User: What is the target, and where does the binder sit on it?

Expert: The target is FabG, the 3-oxoacyl-[acyl-carrier-protein] reductase of fatty acid synthesis in Enterobacteriaceae, though the sequence may cover only part of the protein. The site is a largely hydrophobic surface of helices, strands and loops. All the structures and changes in binding here are predictions, not measurements.

User: Here is the target: MTQRIALVTGGSRGLGKNAALKLAAKGTDIILTYHSNRQAALEVVAEIEQKGVKAAALALNVADTSSFESFALEVETLLQQRWQRGTFDYLLNNAGIVSTSPLHRPAKRSLTS

And here is the starting design, a 64-residue minibinder: SKREEYKRRVKEWIKKIIPPSLFKGNTVIIIFDPELPEEPEEFEIELKDKNGVKKIRVILIKPD

In silico complex, binder last:
């Protein structure tokens, strides 16, 4: 039977982590991404592997569009090296488009000055 | 509509980060979005590469 592979963006915490763990429990191999917390991502990979499937983590910053070609090559390389394949079966997108409004309103700046 | 604009943004996002060649013709894409309107939605997008057109099923899920 062909092994199923899911690419899970933002898979190191929250809903992405939970979804990755549930898919792994059903026998799905996981490629997950993380933005900046590599340690958390590696801990999730270890949890997934304890369920008897393969897993790997890749860095992805969804706000850095200049890195997308390199990320795609990393995914392609990983699929070829670990699975001898050119495609994956599921994409679970939990990482969103970065908002351009990350700062709090000016009222917050007046608290300490 | 806001849903049609959202679907367009999803398609453009997918194409930006994942080359169409990495998808199978039966790949399922699941999007978790806390800002999604309360109605879950499933729709199809077409991704094109040098080998043709792939129809990909997209499932929108509002977490909790």
């Amino acid at each position: 039977m062909t092994q199923r592979i899911a690419l899970v963006t933002g898979g190191s915490r929250g809903l992405g982590k939970n979804a990755a763990l549930k898919l792994a429990a059903k026998g799905t191999d996981i490629i997950l991404t993380y933005h900046s917390n590599r340690q958390a991502a590696l801990e999730v990979v270890a949890e997934i592997e304890q369920k008897g499937v393969k897993a790997a983590a890749l860095a992805l910053n969804v706000a850095d569009t200049s890195s997308f070609e390199s990320f795609a090559l990393e995914v392609e390389t990983l699929l070829q090296q670990r699975w001898q394949r050119g495609t994956f079966d599921y994409l679970l997108n939990n990482a969103g488009i970065v908002s351009t409004s990350p700062l709090h309103r000016p009222a917050k700046r007046s608290l300490t000055s | 509509s806001k849903r049609e604009e959202y679907k367009r943004r999803v398609k453009e996002w997918i194409k930006k980060i994942i080359p169409p060649s990495l998808f199978k013709g039966n790949t399922v894409i699941i999007i978790f979005d806390p800002e999604l309107p309360e109605e879950p939605e499933e729709f199809e997008i077409e991704l094109k590469d040098k080998n043709g057109v792939k129809k990909i099923r997209v499932i929108l899920i509002k977490p909790d």

Tell me whether the mutation I17L leaves it binding better or worse.

Expert: Better, by prediction, so this variant becomes the running best. Position 17, in the binder's first helix, rests against the target's L60, F68 and F71 with either side chain. Leucine branches farther from the backbone than isoleucine, which may suit both the helix and this greasy patch. The binder's Y6 also gains contact with target L103, while its K2 comes near the like-charged target R105.

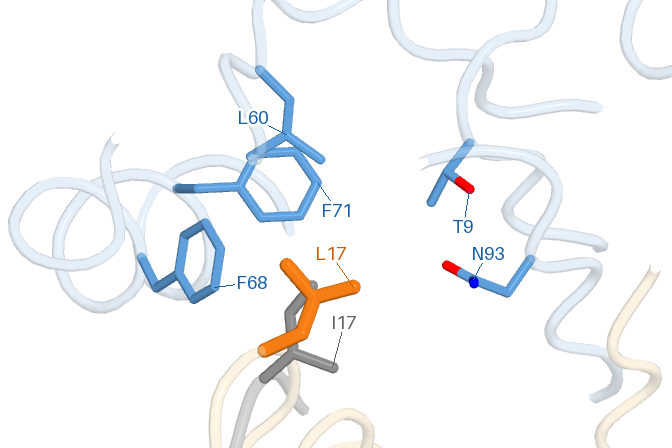
I17L near target T9, L60, F68, F71 and N93, with the old side chain gray, the new one orange and target residues blue. Here and below, any dashes link polar atoms that lie close in one sampled model; the discussion ignores those that don't recur across predictions.

User: Does I29Y help or hurt?

Expert: It is predicted to hurt, so I29 stays. In the binder's first strand, isoleucine lies against target L91. Tyrosine instead meets target L92 and makes backbone hydrogen bonds with L91 and N93. The binder shifts, and its W13 loses a hydrogen bond to target N93. The larger ring may force a less favorable strand alignment.

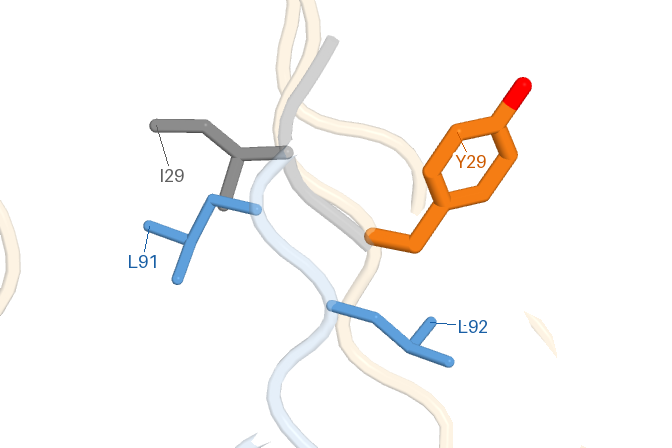
I29Y beside target L91 and L92, with the old binder laid onto the new pose.

User: Should I expect L22E to boost binding?

Expert: No, expect a steep decline. From a binder loop, L22 nestles against the target's V75, E76 and F88, and its backbone hydrogen-bonds to that of F88. With glutamate, the binder cannot be placed reliably, so its new contacts are unknown. A negative charge plausibly fits badly among hydrophobic groups and beside another glutamate.

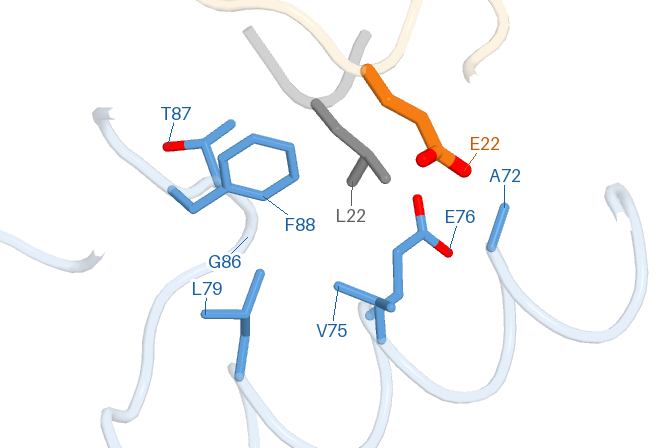
L22E among target residues including V75, E76 and F88.

User: I'm worried F23M might wreck binding. Should I be?

Expert: No, it is predicted to enhance it, and it joins I17L in the running best. In the same binder loop, phenylalanine touches target F88 and L91, whereas methionine keeps only F88. The binder's K24 loses contact with target T87, and its K2 no longer lies near target R105. A flexible side chain may settle more easily here, but the contacts alone do not clearly explain the gain.

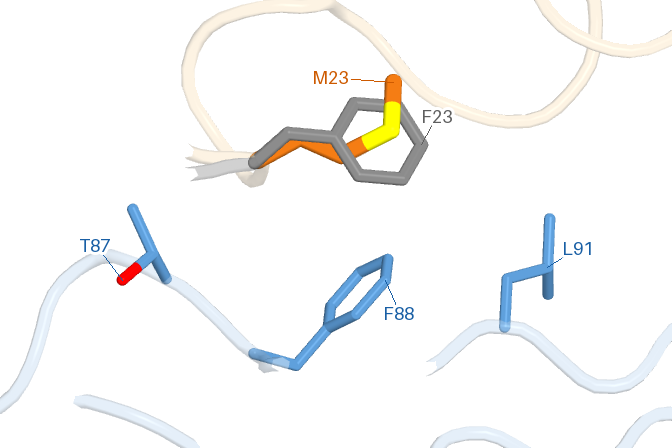
F23M with target T87, F88 and L91.

User: Sort K24R into one of three bins: stronger binder, weaker binder, or no change.

Expert: Weaker binder, as modelled. This loop lysine forms a salt bridge with target D89, close to the target's positive R4 and R85. Arginine keeps the bridge and stays near R85, while adding packing against D89 and a backbone hydrogen bond with target F88. Those additions leave the decline unexplained, and they show that more contacts need not mean a better design.

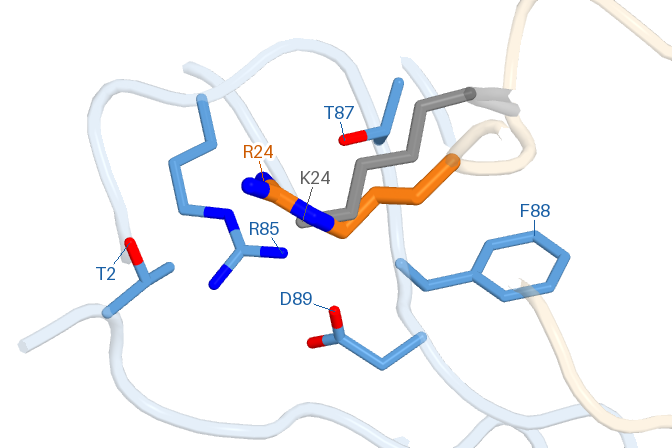
K24R with target T2, R85, T87, F88 and D89.

User: Does P19N leave binding better or worse than the running best?

Expert: Worse, in the prediction. The binder's loop proline sits against target A72, which asparagine only grazes. Next door, binder I18 picks up A72 but loses target L7. Proline's rigid, nonpolar ring may both cover the alanine and hold the loop in shape, jobs that a flexible polar residue would do poorly.

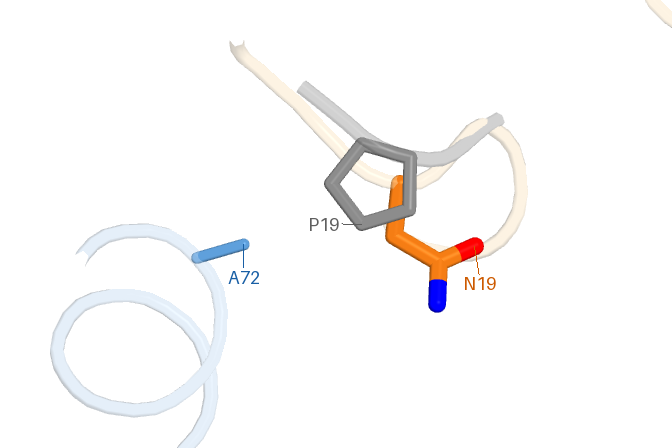
P19N beside target A72.

User: Does I31V help or hurt?

Expert: It hurts predicted binding. In the binder's first strand, I31 presses against target N93. Valine, one carbon smaller, only brushes target N93 and I97, and the binder's W13 also stops packing against N93. The extra carbon probably helps keep this part of the interface filled.

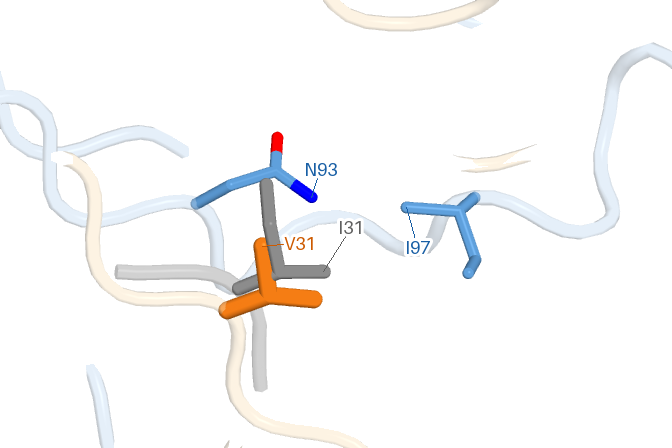
I31V with target N93 and I97.

User: Should I expect a boost from E38L?

Expert: No, expect a large drop. Neither residue at this binder loop position has a lasting contact with the target, yet the binder moves. Despite some new contacts, its K24 loses the salt bridge to target D89, and its W13 and T27 lose hydrogen bonds to target N93 and F88, respectively. The effect looks indirect: perhaps the loop needs a polar residue to keep its shape.

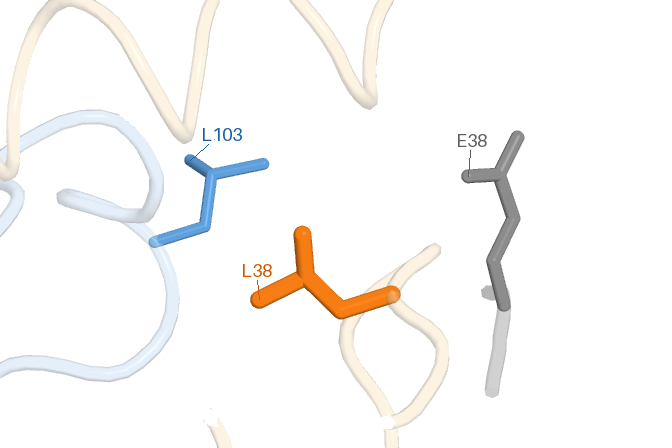
E38L with target L103.

User: Should I worry that L22K might wreck binding?

Expert: Yes, binding is predicted to worsen sharply. Lysine makes a salt bridge with target E76, but gives up leucine's packing against target A72, V75, E76 and F88, along with the backbone bond to F88. The binder's M23 loses its hold on F88 too. A charge pair apparently cannot repay the loss of a hydrophobic anchor for this loop.

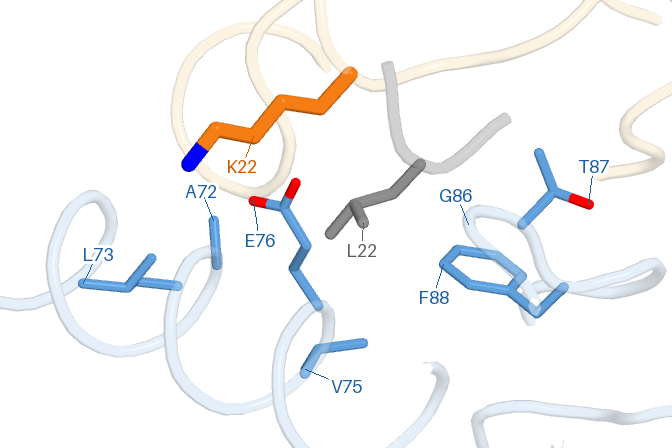
L22K among target residues including A72, V75, E76 and F88.

User: Which bin does L22E fall into on the current running best: stronger, weaker, or no change?

Expert: Far weaker, by prediction, just as it is without F23M. Leucine's fit against target A72, V75, E76 and F88 again gives way to a complex too uncertain to interpret. Since both charges fare badly here, the likeliest common cause is the loss of the nonpolar side chain.

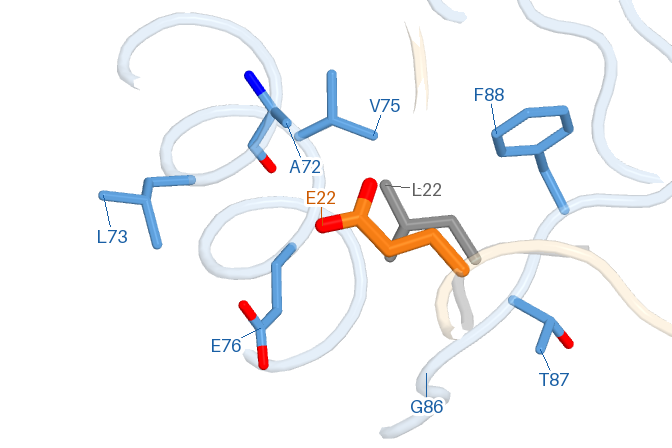
L22E in the M23 binder, near target residues including A72, V75, E76 and F88.

User: Tell me whether L17N makes binding better or worse.

Expert: Much worse, as computed. Of the target's L60, F68 and F71, asparagine retains only F68. The binder settles differently, and its W13 loses packing with target V62 and F68 and the hydrogen bond to N93. New contacts from binder I18, K24 and T27 do not make up for it. A polar amide is probably a poor partner for the oily patch that holds this helix.

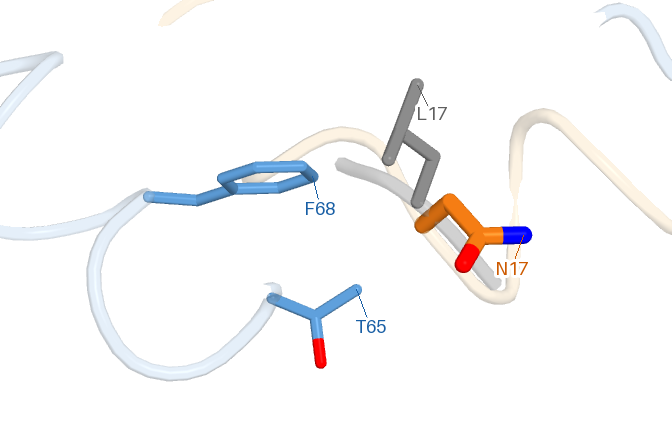
L17N near target T65 and F68, with the old binder laid onto the new pose.

User: Does going back with L17I help or hurt?

Expert: It is predicted to hurt, so leucine stays. Both isomers reach target L60, F68 and F71. Leucine comes out ahead whether the binder carries F23 or M23, which suggests that this patch distinguishes side-chain shape as well as hydrophobicity.

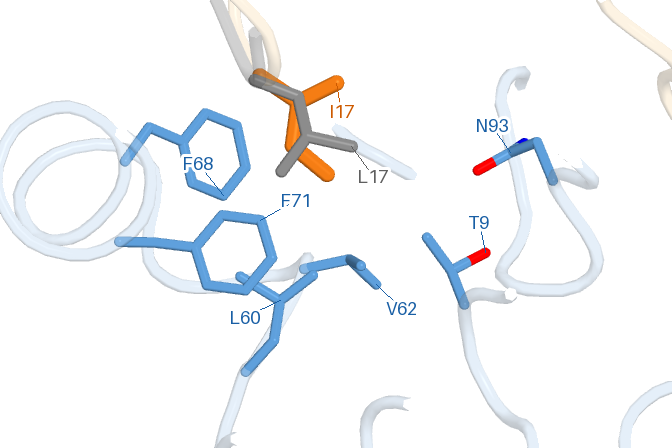
L17I with target T9, L60, V62, F68, F71 and N93.

User: Is V10I likely to boost binding?

Expert: No, expect a decline. This position is in the binder's first helix, and neither valine nor isoleucine touches the target consistently. The added carbon might crowd the binder's own packing, but the interface contacts offer no explanation.

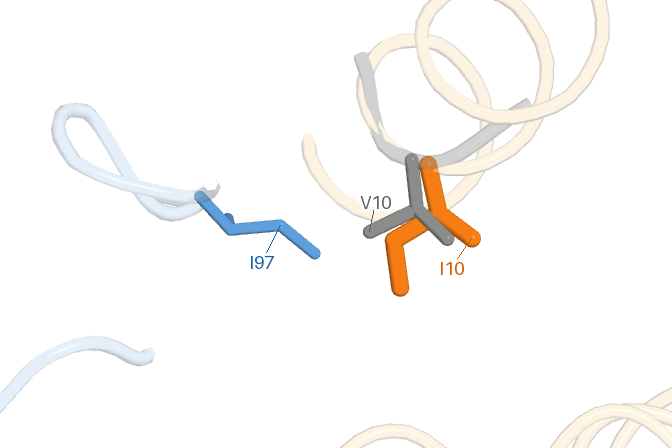
V10I with target I97.

User: I'm worried about what E38F might do to binding. Should I be?

Expert: Yes, predicted binding falls a long way. Like glutamate, phenylalanine at this loop position finds no stable partner on the target. The binder repositions, gaining backbone bonds to target F88 and L91, but its K24 loses the salt bridge to target D89 and its T27 the hydrogen bond to F88. Both hydrophobic replacements at 38 share those losses, which supports an indirect role for glutamate.

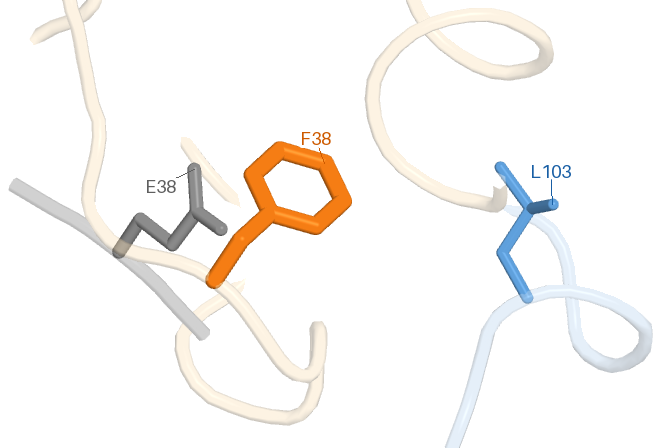
E38F with target L103.

User: Sort K2V: stronger binder, weaker binder, or no change?

Expert: No change to speak of in the prediction, so the running best keeps K2. At the start of the binder's first helix, neither residue holds a contact with the target. The binder's R9 gains one with target L103, without evident benefit.

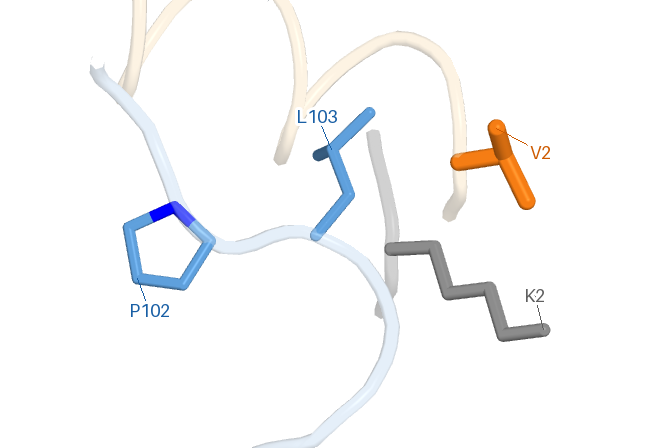
K2V with target P102 and L103.

User: Does F43Y leave binding better or worse than the running best?

Expert: Better, as modelled, and the mutation is kept. Position 43 lies in the binder's second strand, where neither ring steadily engages the target. Elsewhere, binder T27 gains packing against target F88, and binder V28 against target Y90. Tyrosine's hydroxyl may adjust the binder's fold so that its first strand sits more snugly.

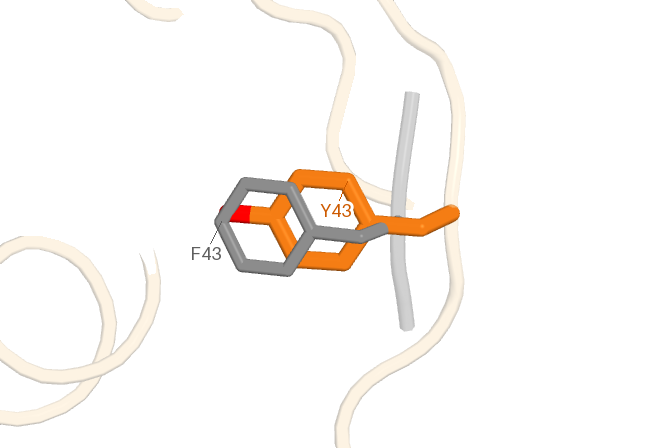
F43Y, with no target residue close enough to be drawn.

User: Which design is best overall?

Expert: The variant carrying I17L, F23M and F43Y. It is predicted to bind far better than the starting design, and its interface is modelled with confidence. Its sequence is: SKREEYKRRVKEWIKKLIPPSLMKGNTVIIIFDPELPEEPEEYEIELKDKNGVKKIRVILIKPD

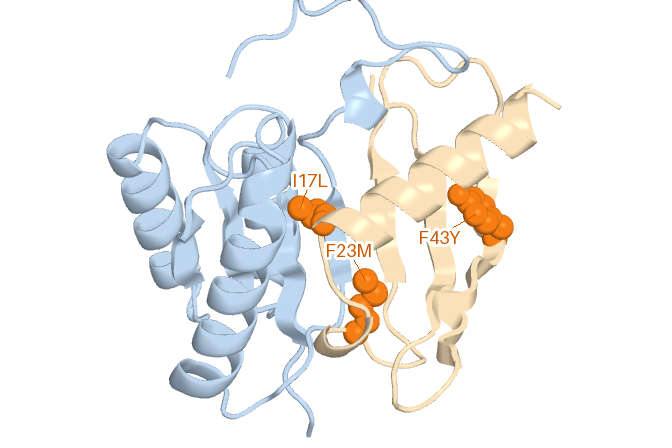
The whole final complex, with the target pale blue, the binder pale orange and the side chains changed by I17L, F23M and F43Y as orange spheres.

User: So what does this target want from a binder?

Expert: The predictions favor hydrophobic anchors beside a paired strand. On the binder's helix, they favor leucine at 17 against target L60, F68 and F71, alongside W13, which reaches target V62, F68, I97 and V98 and hydrogen-bonds to N93. In the following loop, they favor proline at 19 on target A72, leucine at 22 against target V75, E76 and F88, methionine at 23 on F88, and lysine over arginine at 24 for target D89.

The binder's V28, I30 and F32 pair through their backbones with target D89, L91 and N93. Between them, isoleucine does better than tyrosine at 29 or valine at 31. Away from direct contact, the predictions prefer the binder's V10, E38 and Y43.

Above all, they argue against a charge at 22, a polar residue such as asparagine at 17, and hydrophobic replacements at 38.